Interviewer: The target is the acyl-CoA thioesterase YbgC from Bacteroidota, with this sequence: MKAEDILQYTFNHGHPIQVRYNDIDLAGHVNNAVYHEFFDLGRTFYFKEVLGEKPFTYEQNIVIVQSNTTYVKEVFLEDELQIVSKIIRFGNKSFDMCQALLRNSKDGAELTTYNYTTFVCMNYKQHQPQQIPAEWITKITEFEK

The starting minibinder is: MAIYLIRVFDAEGRPKYFPLSDKFRASPDLRALLRPEGFEGLSLEEAKEALEKNGYRVDPDYLRVR

Structure prediction before any mutation:
Amino acid sequence: MKAEDILQYTFNHGHPIQVRYNDIDLAGHVNNAVYHEFFDLGRTFYFKEVLGEKPFTYEQNIVIVQSNTTYVKEVFLEDELQIVSKIIRFGNKSFDMCQALLRNSKDGAELTTYNYTTFVCMNYKQHQPQQIPAEWITKITEFEK
Amino acid sequence: MAIYLIRVFDAEGRPKYFPLSDKFRASPDLRALLRPEGFEGLSLEEAKEALEKNGYRVDPDYLRVR
């Protein structure tokens, strides 16, 4: 996946990210390990807004089966950041999210880091994957219009 | 290549983020807004103007302040 693949997506969801002093290494850069926390926060707020409060249950849940992060530019303490998130693909039991970490600039928000994550719908009571709930597809499709 | 996302708000106040590259390549959705005028060589300023002409409010809060 290349950074230019982001050009194909219009995002309808964003969430601010505050860089904390503890996120910074001695060189003044955000530690790469901390980026996963940023992406996770973006996913949490996306699902709450789109699927509602407490959207996951023991019988109707998700699990991450793959997550790929690409670092394009370094991020620093003074940067004003946001995460944008979009569901970009539905399978039968899986779906994919694209996320981008953006740094505010004079004329827009600059891409610094991006992520692709694959989720599988999971029924923990039956210990097996299951079909994406139709109501999730409806809510996400309406939100992503 | 540097990629920017321009945050705008529609008439209902909902955010949208339109990607644009520093090589002036616009996303398909942004190109659709620009279709009558052509779109090769589009600057960030031109993209913002096109979005405003199409009823979006471009978000000033994401500009870096020094």
């Amino acid at each position: 996946m290349k950074a230019e693949d982001i050009l194909q997506y219009t995002f309808n969801h964003g969430h601010p990210i505050q860089v904390r002093y503890n996120d910074i290494d001695l060189a003044g850069h955000v530690n790469n390990a901390v980026y996963h926390e940023f992406f996770d926060l973006g996913r949490t707020f996306y699902f709450k807004e789109v699927l509602g409060e407490k959207p996951f249950t023991y019988e109707q849940n998700i699990v991450i089966v793959q997550s790929n992060t690409t670092y394009v530019k370094e991020v620093f303490l003074e940067d004003e950041l946001q995460i944008v998130s979009k569901i970009i693909r539905f399978g039968n039991k899986s779906f994919d999210m694209c996320q981008a970490l953006l740094r505010n600039s004079k004329d827009g928000a600059e891409l610094t880091t991006y992520n692709y994550t694959t989720f599988v719908c999971m029924n923990y009571k039956q210990h097996q994957p299951q079909q994406i709930p139709a109501e999730w597809i409806t809510k996400i499709t309406e939100f992503e219009k | 290549m540097a990629i920017y996302l321009i945050r705008v708000f529609d008439a209902e106040g909902r955010p949208k983020y339109f990607p644009l590259s520093d090589k002036f390549r616009a996303s398909p959705d942004l190109r659709a807004l620009l279709r009558p005028e052509g779109f090769e060589g589009l600057s960030l300023e031109e993209a913002k103007e096109a979005l405003e002409k199409n009823g979006y409010r471009v978000d000033p809060d994401y500009l870096r302040v020094r």

All structures and outcomes here are computed predictions, with no experimental check.

What does M1F/L5F/Y17R do to the binder?

Designer: It is predicted to be strongly deleterious, and the mutant cannot be placed reliably on the target. Originally, M1 rests against target E4, L5 against target F11 and L102, and Y17 on a patch including target F11, V84 and L102. A charged arginine plausibly suits that largely nonpolar patch poorly, though the three mutations cannot be separated.

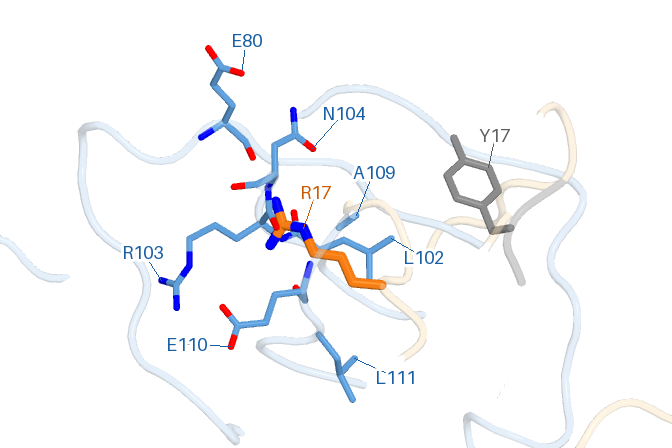
Y17R is overlaid on the earlier pose near target L102, N104 and E110, with the old side chain gray, the new one orange and target residues blue. In every panel, a dashed line is a polar contact in that particular model; some don't hold up in repeat predictions, and the text doesn't count them.

Interviewer: What about A2R on the starting design?

Designer: The prediction is neutral. Alanine in this loop only grazes target K73 and E110. Arginine forms a salt bridge with that glutamate but also approaches the positive lysine, so attraction and repulsion may cancel. The starting design remains the current lead.

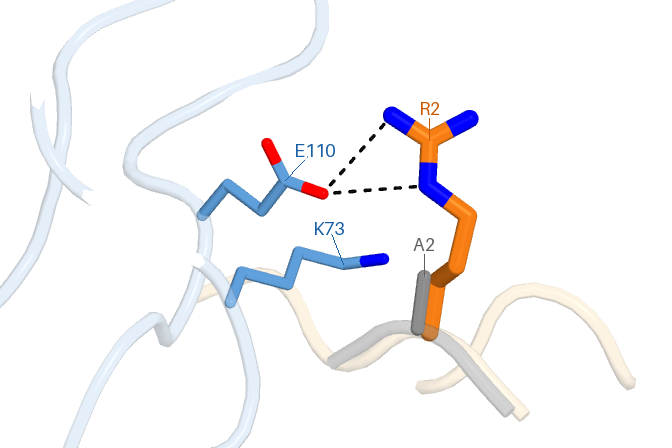
A2R is shown with target K73 and E110.

Interviewer: And I3L, in the first strand?

Designer: It is predicted to be deleterious. Leucine keeps isoleucine's contacts with target A3, L7 and L111 and adds target I6, but binder Y17 loses target L102. Isoleucine's branching near the backbone favors strands, which may matter more than the added contact.

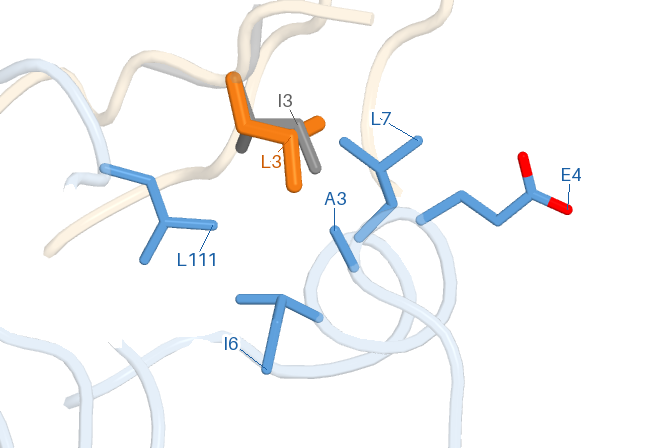
I3L appears among target A3, I6, L7 and L111.

Interviewer: How does L5F/Y17F/L20Y fare?

Designer: This mutant is predicted to be beneficial and becomes the current lead. F5 keeps leucine's contacts and reaches target I6. In the second strand, F17 gives up tyrosine's hydrogen bond to target Q82 and contact with target L102, but stays on the patch and adds target H13. Position 20 only brushes target L7 either way, and binder L44 leaves target D107. Better nonpolar packing is a reasonable inference, without credit to any single mutation.

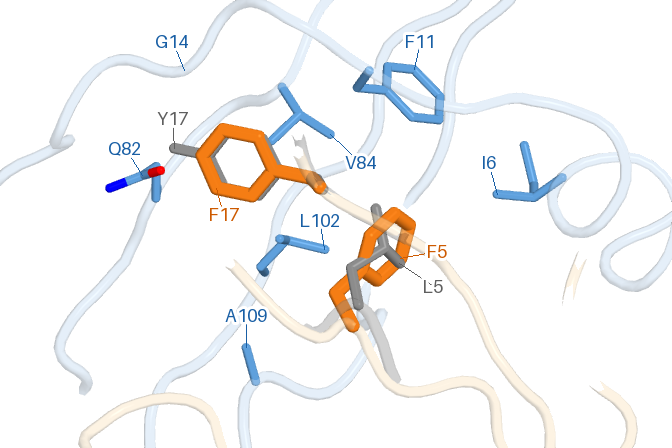
Y17F and L5F are drawn with target I6, F11, Q82, V84 and L102.

Interviewer: What happens with S27N?

Designer: It is predicted to be beneficial, and is carried forward. Serine in this loop hardly reaches target L7 and T10. Asparagine hydrogen-bonds to target T10 and the backbone of target Y9, suggesting that its longer side chain spans a gap serine cannot.

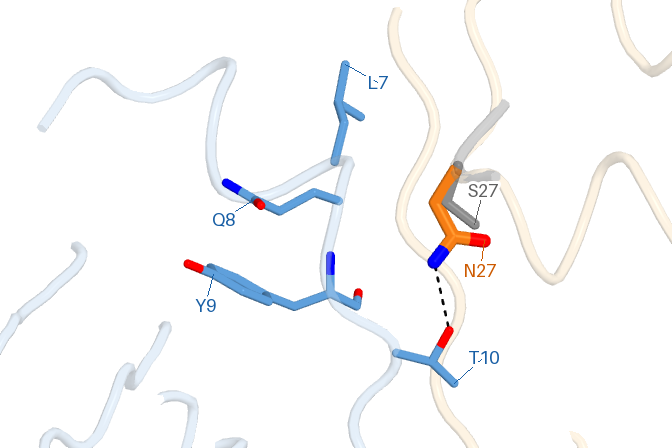
S27N is shown beside target L7, Q8, Y9 and T10.

Interviewer: And Y4H/F5M/P28F?

Designer: The predicted effect is strongly deleterious. H4 touches target D107 through E110, where tyrosine packs only against the glutamate. However, M5 lacks the contact F5 now has with target L111, F28 loses proline's contact with target Q8, and N27 loses its bond to target Y9. Those losses may outweigh the gains.

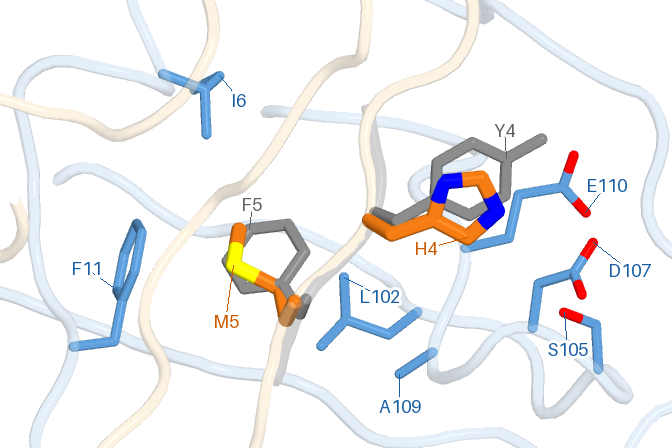
F5M and Y4H appear with target F11, L102, D107 and E110.

Interviewer: What does A2I/F5V/V65F give?

Designer: It is predicted to be deleterious. Position 2 stays marginal. V5 retains target L102 and the backbone bond to target A109 but loses target F11 and L111, probably because it is too short. In the binder's tail, F65 loses valine's contact with target K106, which could also contribute.

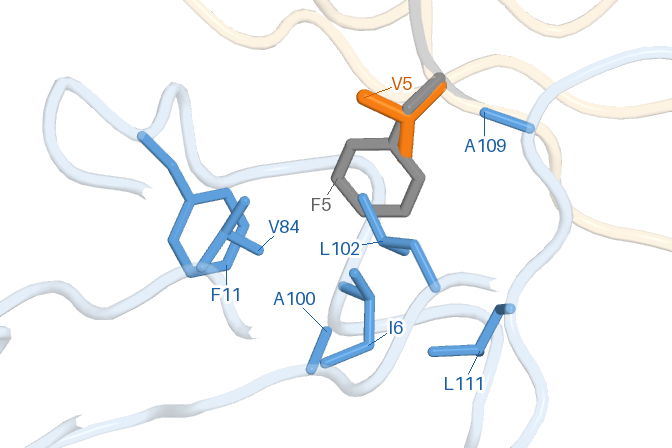
F5V is drawn among target F11, L102, A109 and L111.

Interviewer: How about F39E?

Designer: That mutation is predicted to be deleterious. Neither residue in this binder loop makes a lasting target contact, yet N27 loses its bond to target Y9. Direct contacts do not explain it; the phenylalanine may support the binder's own fold.

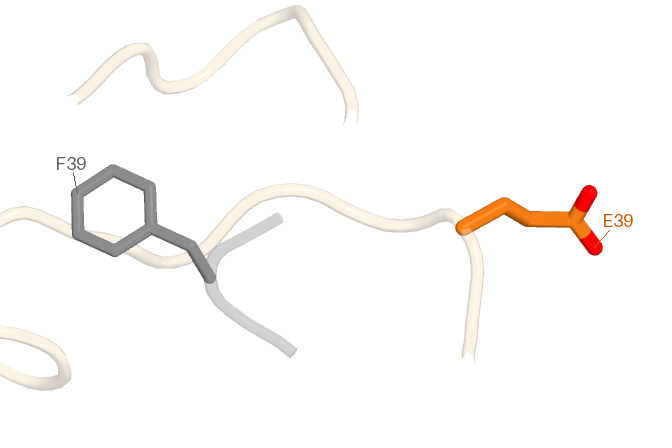
F39E is shown with the old binder overlaid on the new pose and no target residue nearby.

Interviewer: What about F18S/P19A/D29E?

Designer: It is predicted to be strongly deleterious, leaving no dependable binding arrangement. In the current lead, F18 lies against target T10, P19 against target I6, L7 and Y9, and D29 hydrogen-bonds to target T10. Shrinking two adjacent strand residues probably removes important packing, although D29E may share the blame.

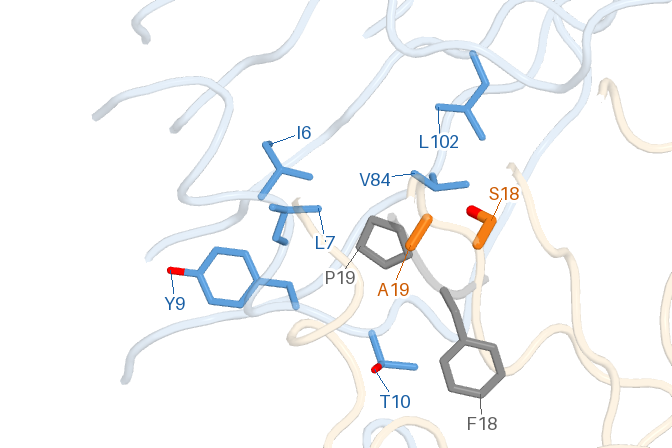
F18S and P19A are overlaid on the earlier pose beside target I6, L7, Y9 and T10.

Interviewer: And V65K alone?

Designer: The prediction is strongly deleterious. Valine rests against target K106, whereas lysine merely skims target E80, and binder Y20 gains a bond to the backbone of target D107. Lost packing, perhaps with repulsion between the lysines, may displace the tail.

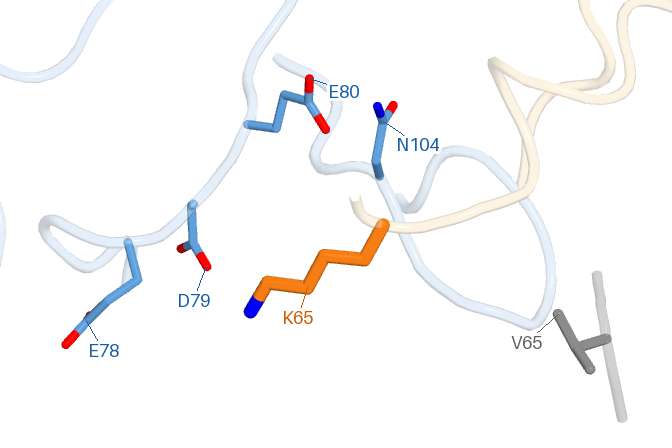
V65K appears near target E80 and N104, with the old binder overlaid on the new pose.

Interviewer: What does the neighboring R64L do?

Designer: It is predicted to be deleterious. Arginine only grazes target D107 and G108, while leucine settles against target L81 and Q82, and binder R66 gains a salt bridge with target E80. The tail appears to rearrange, but these added contacts do not explain the outcome.

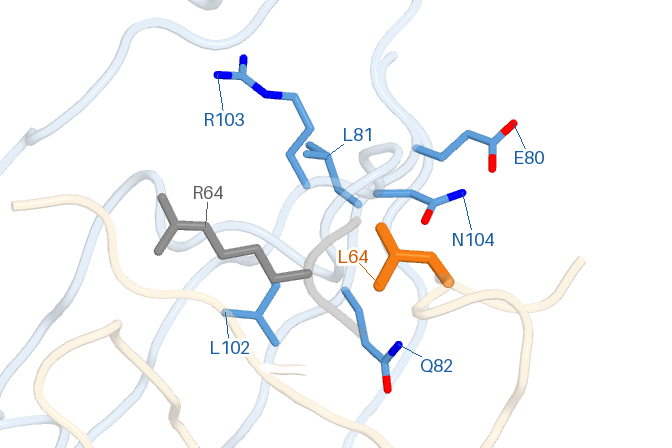
R64L is drawn with target E80, L81 and Q82, the old binder overlaid on the new pose.

Interviewer: How does N27D/D29E/V65A compare?

Designer: It is predicted to be deleterious. D27 and E29 lose the hydrogen bonds their predecessors make around target Y9 and T10, while A65 trades target K106 for target N104 and S105. Aspartate lacks asparagine's side-chain hydrogen-bond donor, which could account for part of the cost.

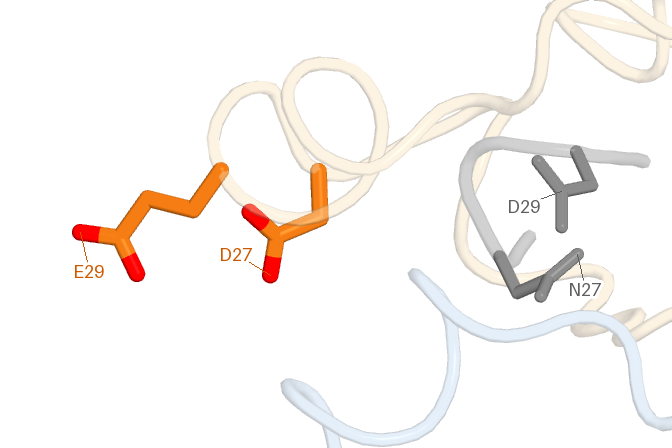
N27D and D29E are shown with the old binder overlaid on the new pose and no target residue nearby.

Interviewer: And P15R/K16Q/V65R?

Designer: This combination is predicted to be strongly deleterious. R15 bonds to the backbone of target G14, where proline makes little contact. Q16 keeps lysine's bond to target N12 but loses the one to target K145, and R65 leaves target K106. Given V65K, a positive charge at 65 is a plausible contributor.

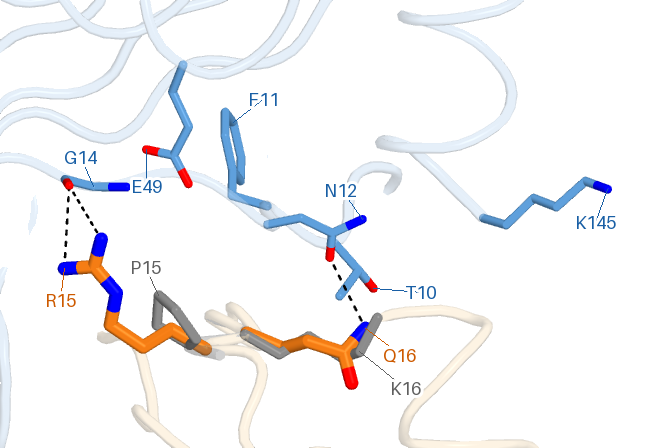
K16Q and P15R appear with target N12, G14 and K145.

Interviewer: What comes of D29E/Y62L/R64M?

Designer: Its predicted effect is strongly deleterious. E29 still bonds to target T10, but L62 loses tyrosine's packing against target N104 and A109, and M64 loses even arginine's glancing contacts. Binder K16 and N27 also lose their bonds to the target backbone, so the disturbance seems to extend beyond the tail.

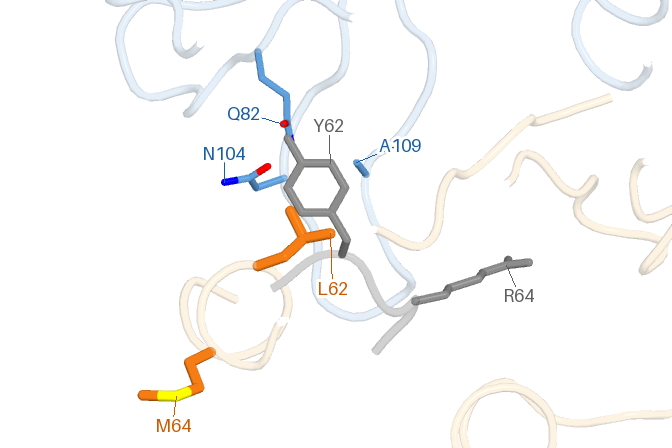
Y62L and R64M are drawn near target Q82, N104 and A109, with the old binder overlaid on the new pose.

Interviewer: What about P36A, in the first helix?

Designer: It is predicted to be beneficial and joins the current lead. Neither residue holds a contact with the target, though binder F17 regains target L102. Alanine restores the backbone NH that proline lacks, so it may steady the helix and help the interface indirectly.

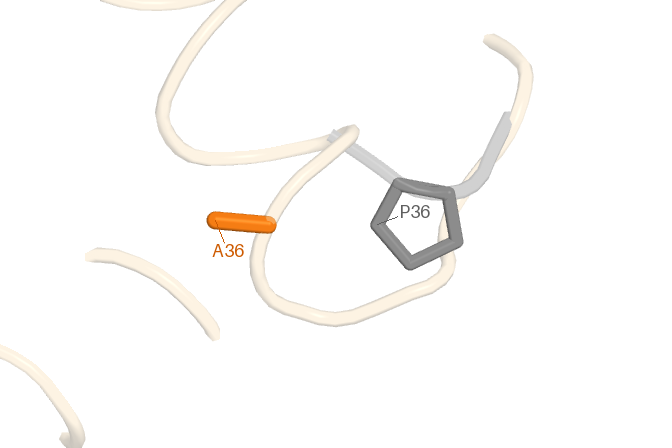
P36A is shown with the old binder overlaid on the new pose and no target residue nearby.

Interviewer: How does K16A/P19V/R25M fare?

Designer: It is predicted to be strongly deleterious, with no reliable placement on the target. In the current lead, K16 touches target T10 and bonds to target N12, P19 fits against target I6, L7 and Y9, and R25 only brushes target L7. Both mutants replacing P19 fail to dock convincingly, suggesting that it matters, though neither isolates it.

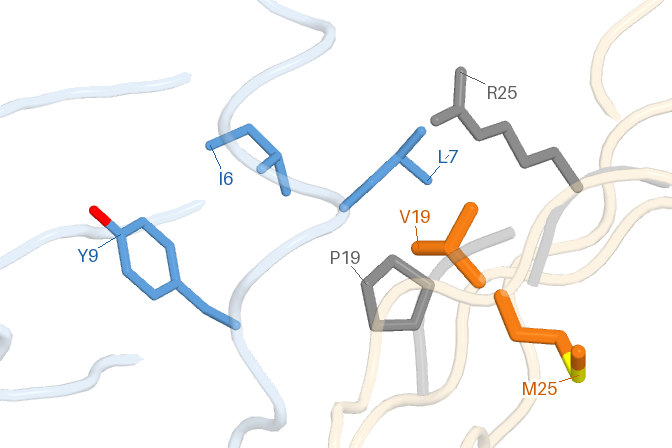
P19V and R25M are overlaid on the earlier pose beside target I6, L7 and Y9.

Interviewer: And S21P?

Designer: It is predicted to be strongly deleterious. Both residues only skim target L7. The first strand gains some contacts, but binder M1, P19 and D61 lose theirs with target E4, Y9 and N104, respectively. Proline's constrained backbone probably distorts the second strand and shifts the binder.

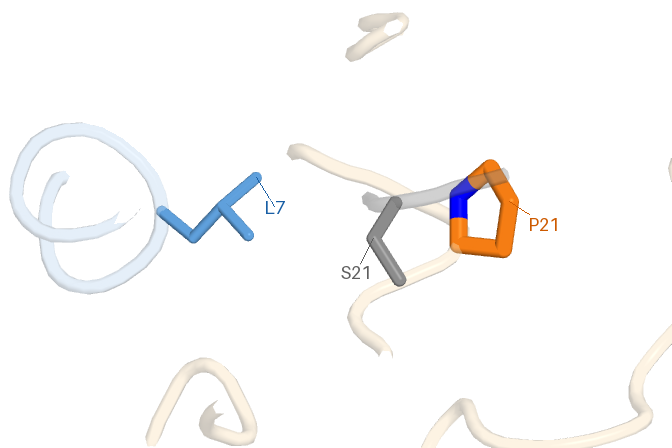
S21P is shown beside target L7.

Interviewer: Which design is best overall?

Designer: The one carrying L5F/Y17F/L20Y/S27N/P36A, a combination predicted to be strongly beneficial relative to the start, with a confidently modelled interface. Its sequence is: MAIYFIRVFDAEGRPKFFPYSDKFRANPDLRALLRAEGFEGLSLEEAKEALEKNGYRVDPDYLRVR

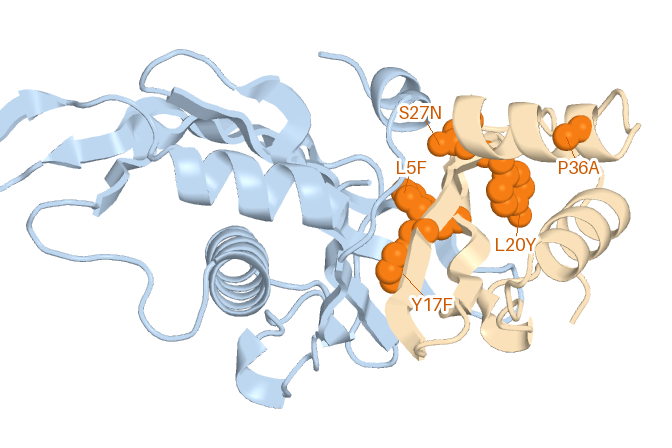
The final complex has the target pale blue, the binder pale orange and side chains that differ from the start as orange spheres.

Interviewer: What does this target want from a binder?

Designer: The predictions favor two strands anchored by backbone hydrogen bonds, from binder positions 3, 5 and 17 to target L111, A109 and F11, respectively. Nonpolar side chains cover the surface around target L7, F11, V84 and L102: isoleucine at 3, proline at 19, and phenylalanines at 5 and 17, although the evidence for those last three comes from combined mutations.

Beside that core, they favor hydrogen-bonding side chains: K16 for target N12, N27 for the backbone of target Y9, and both N27 and D29 for target T10, which binder F18 also covers. In the tail, they favor keeping Y62, R64 and V65, and away from the interface, alanine at 36 and phenylalanine at 39.

They disfavor proline at 21, positive charge at 65 and, less certainly, charge at 17 or a small residue at 5. Extra contacts alone are a poor guide, since several mutants gain them and are still predicted to be deleterious.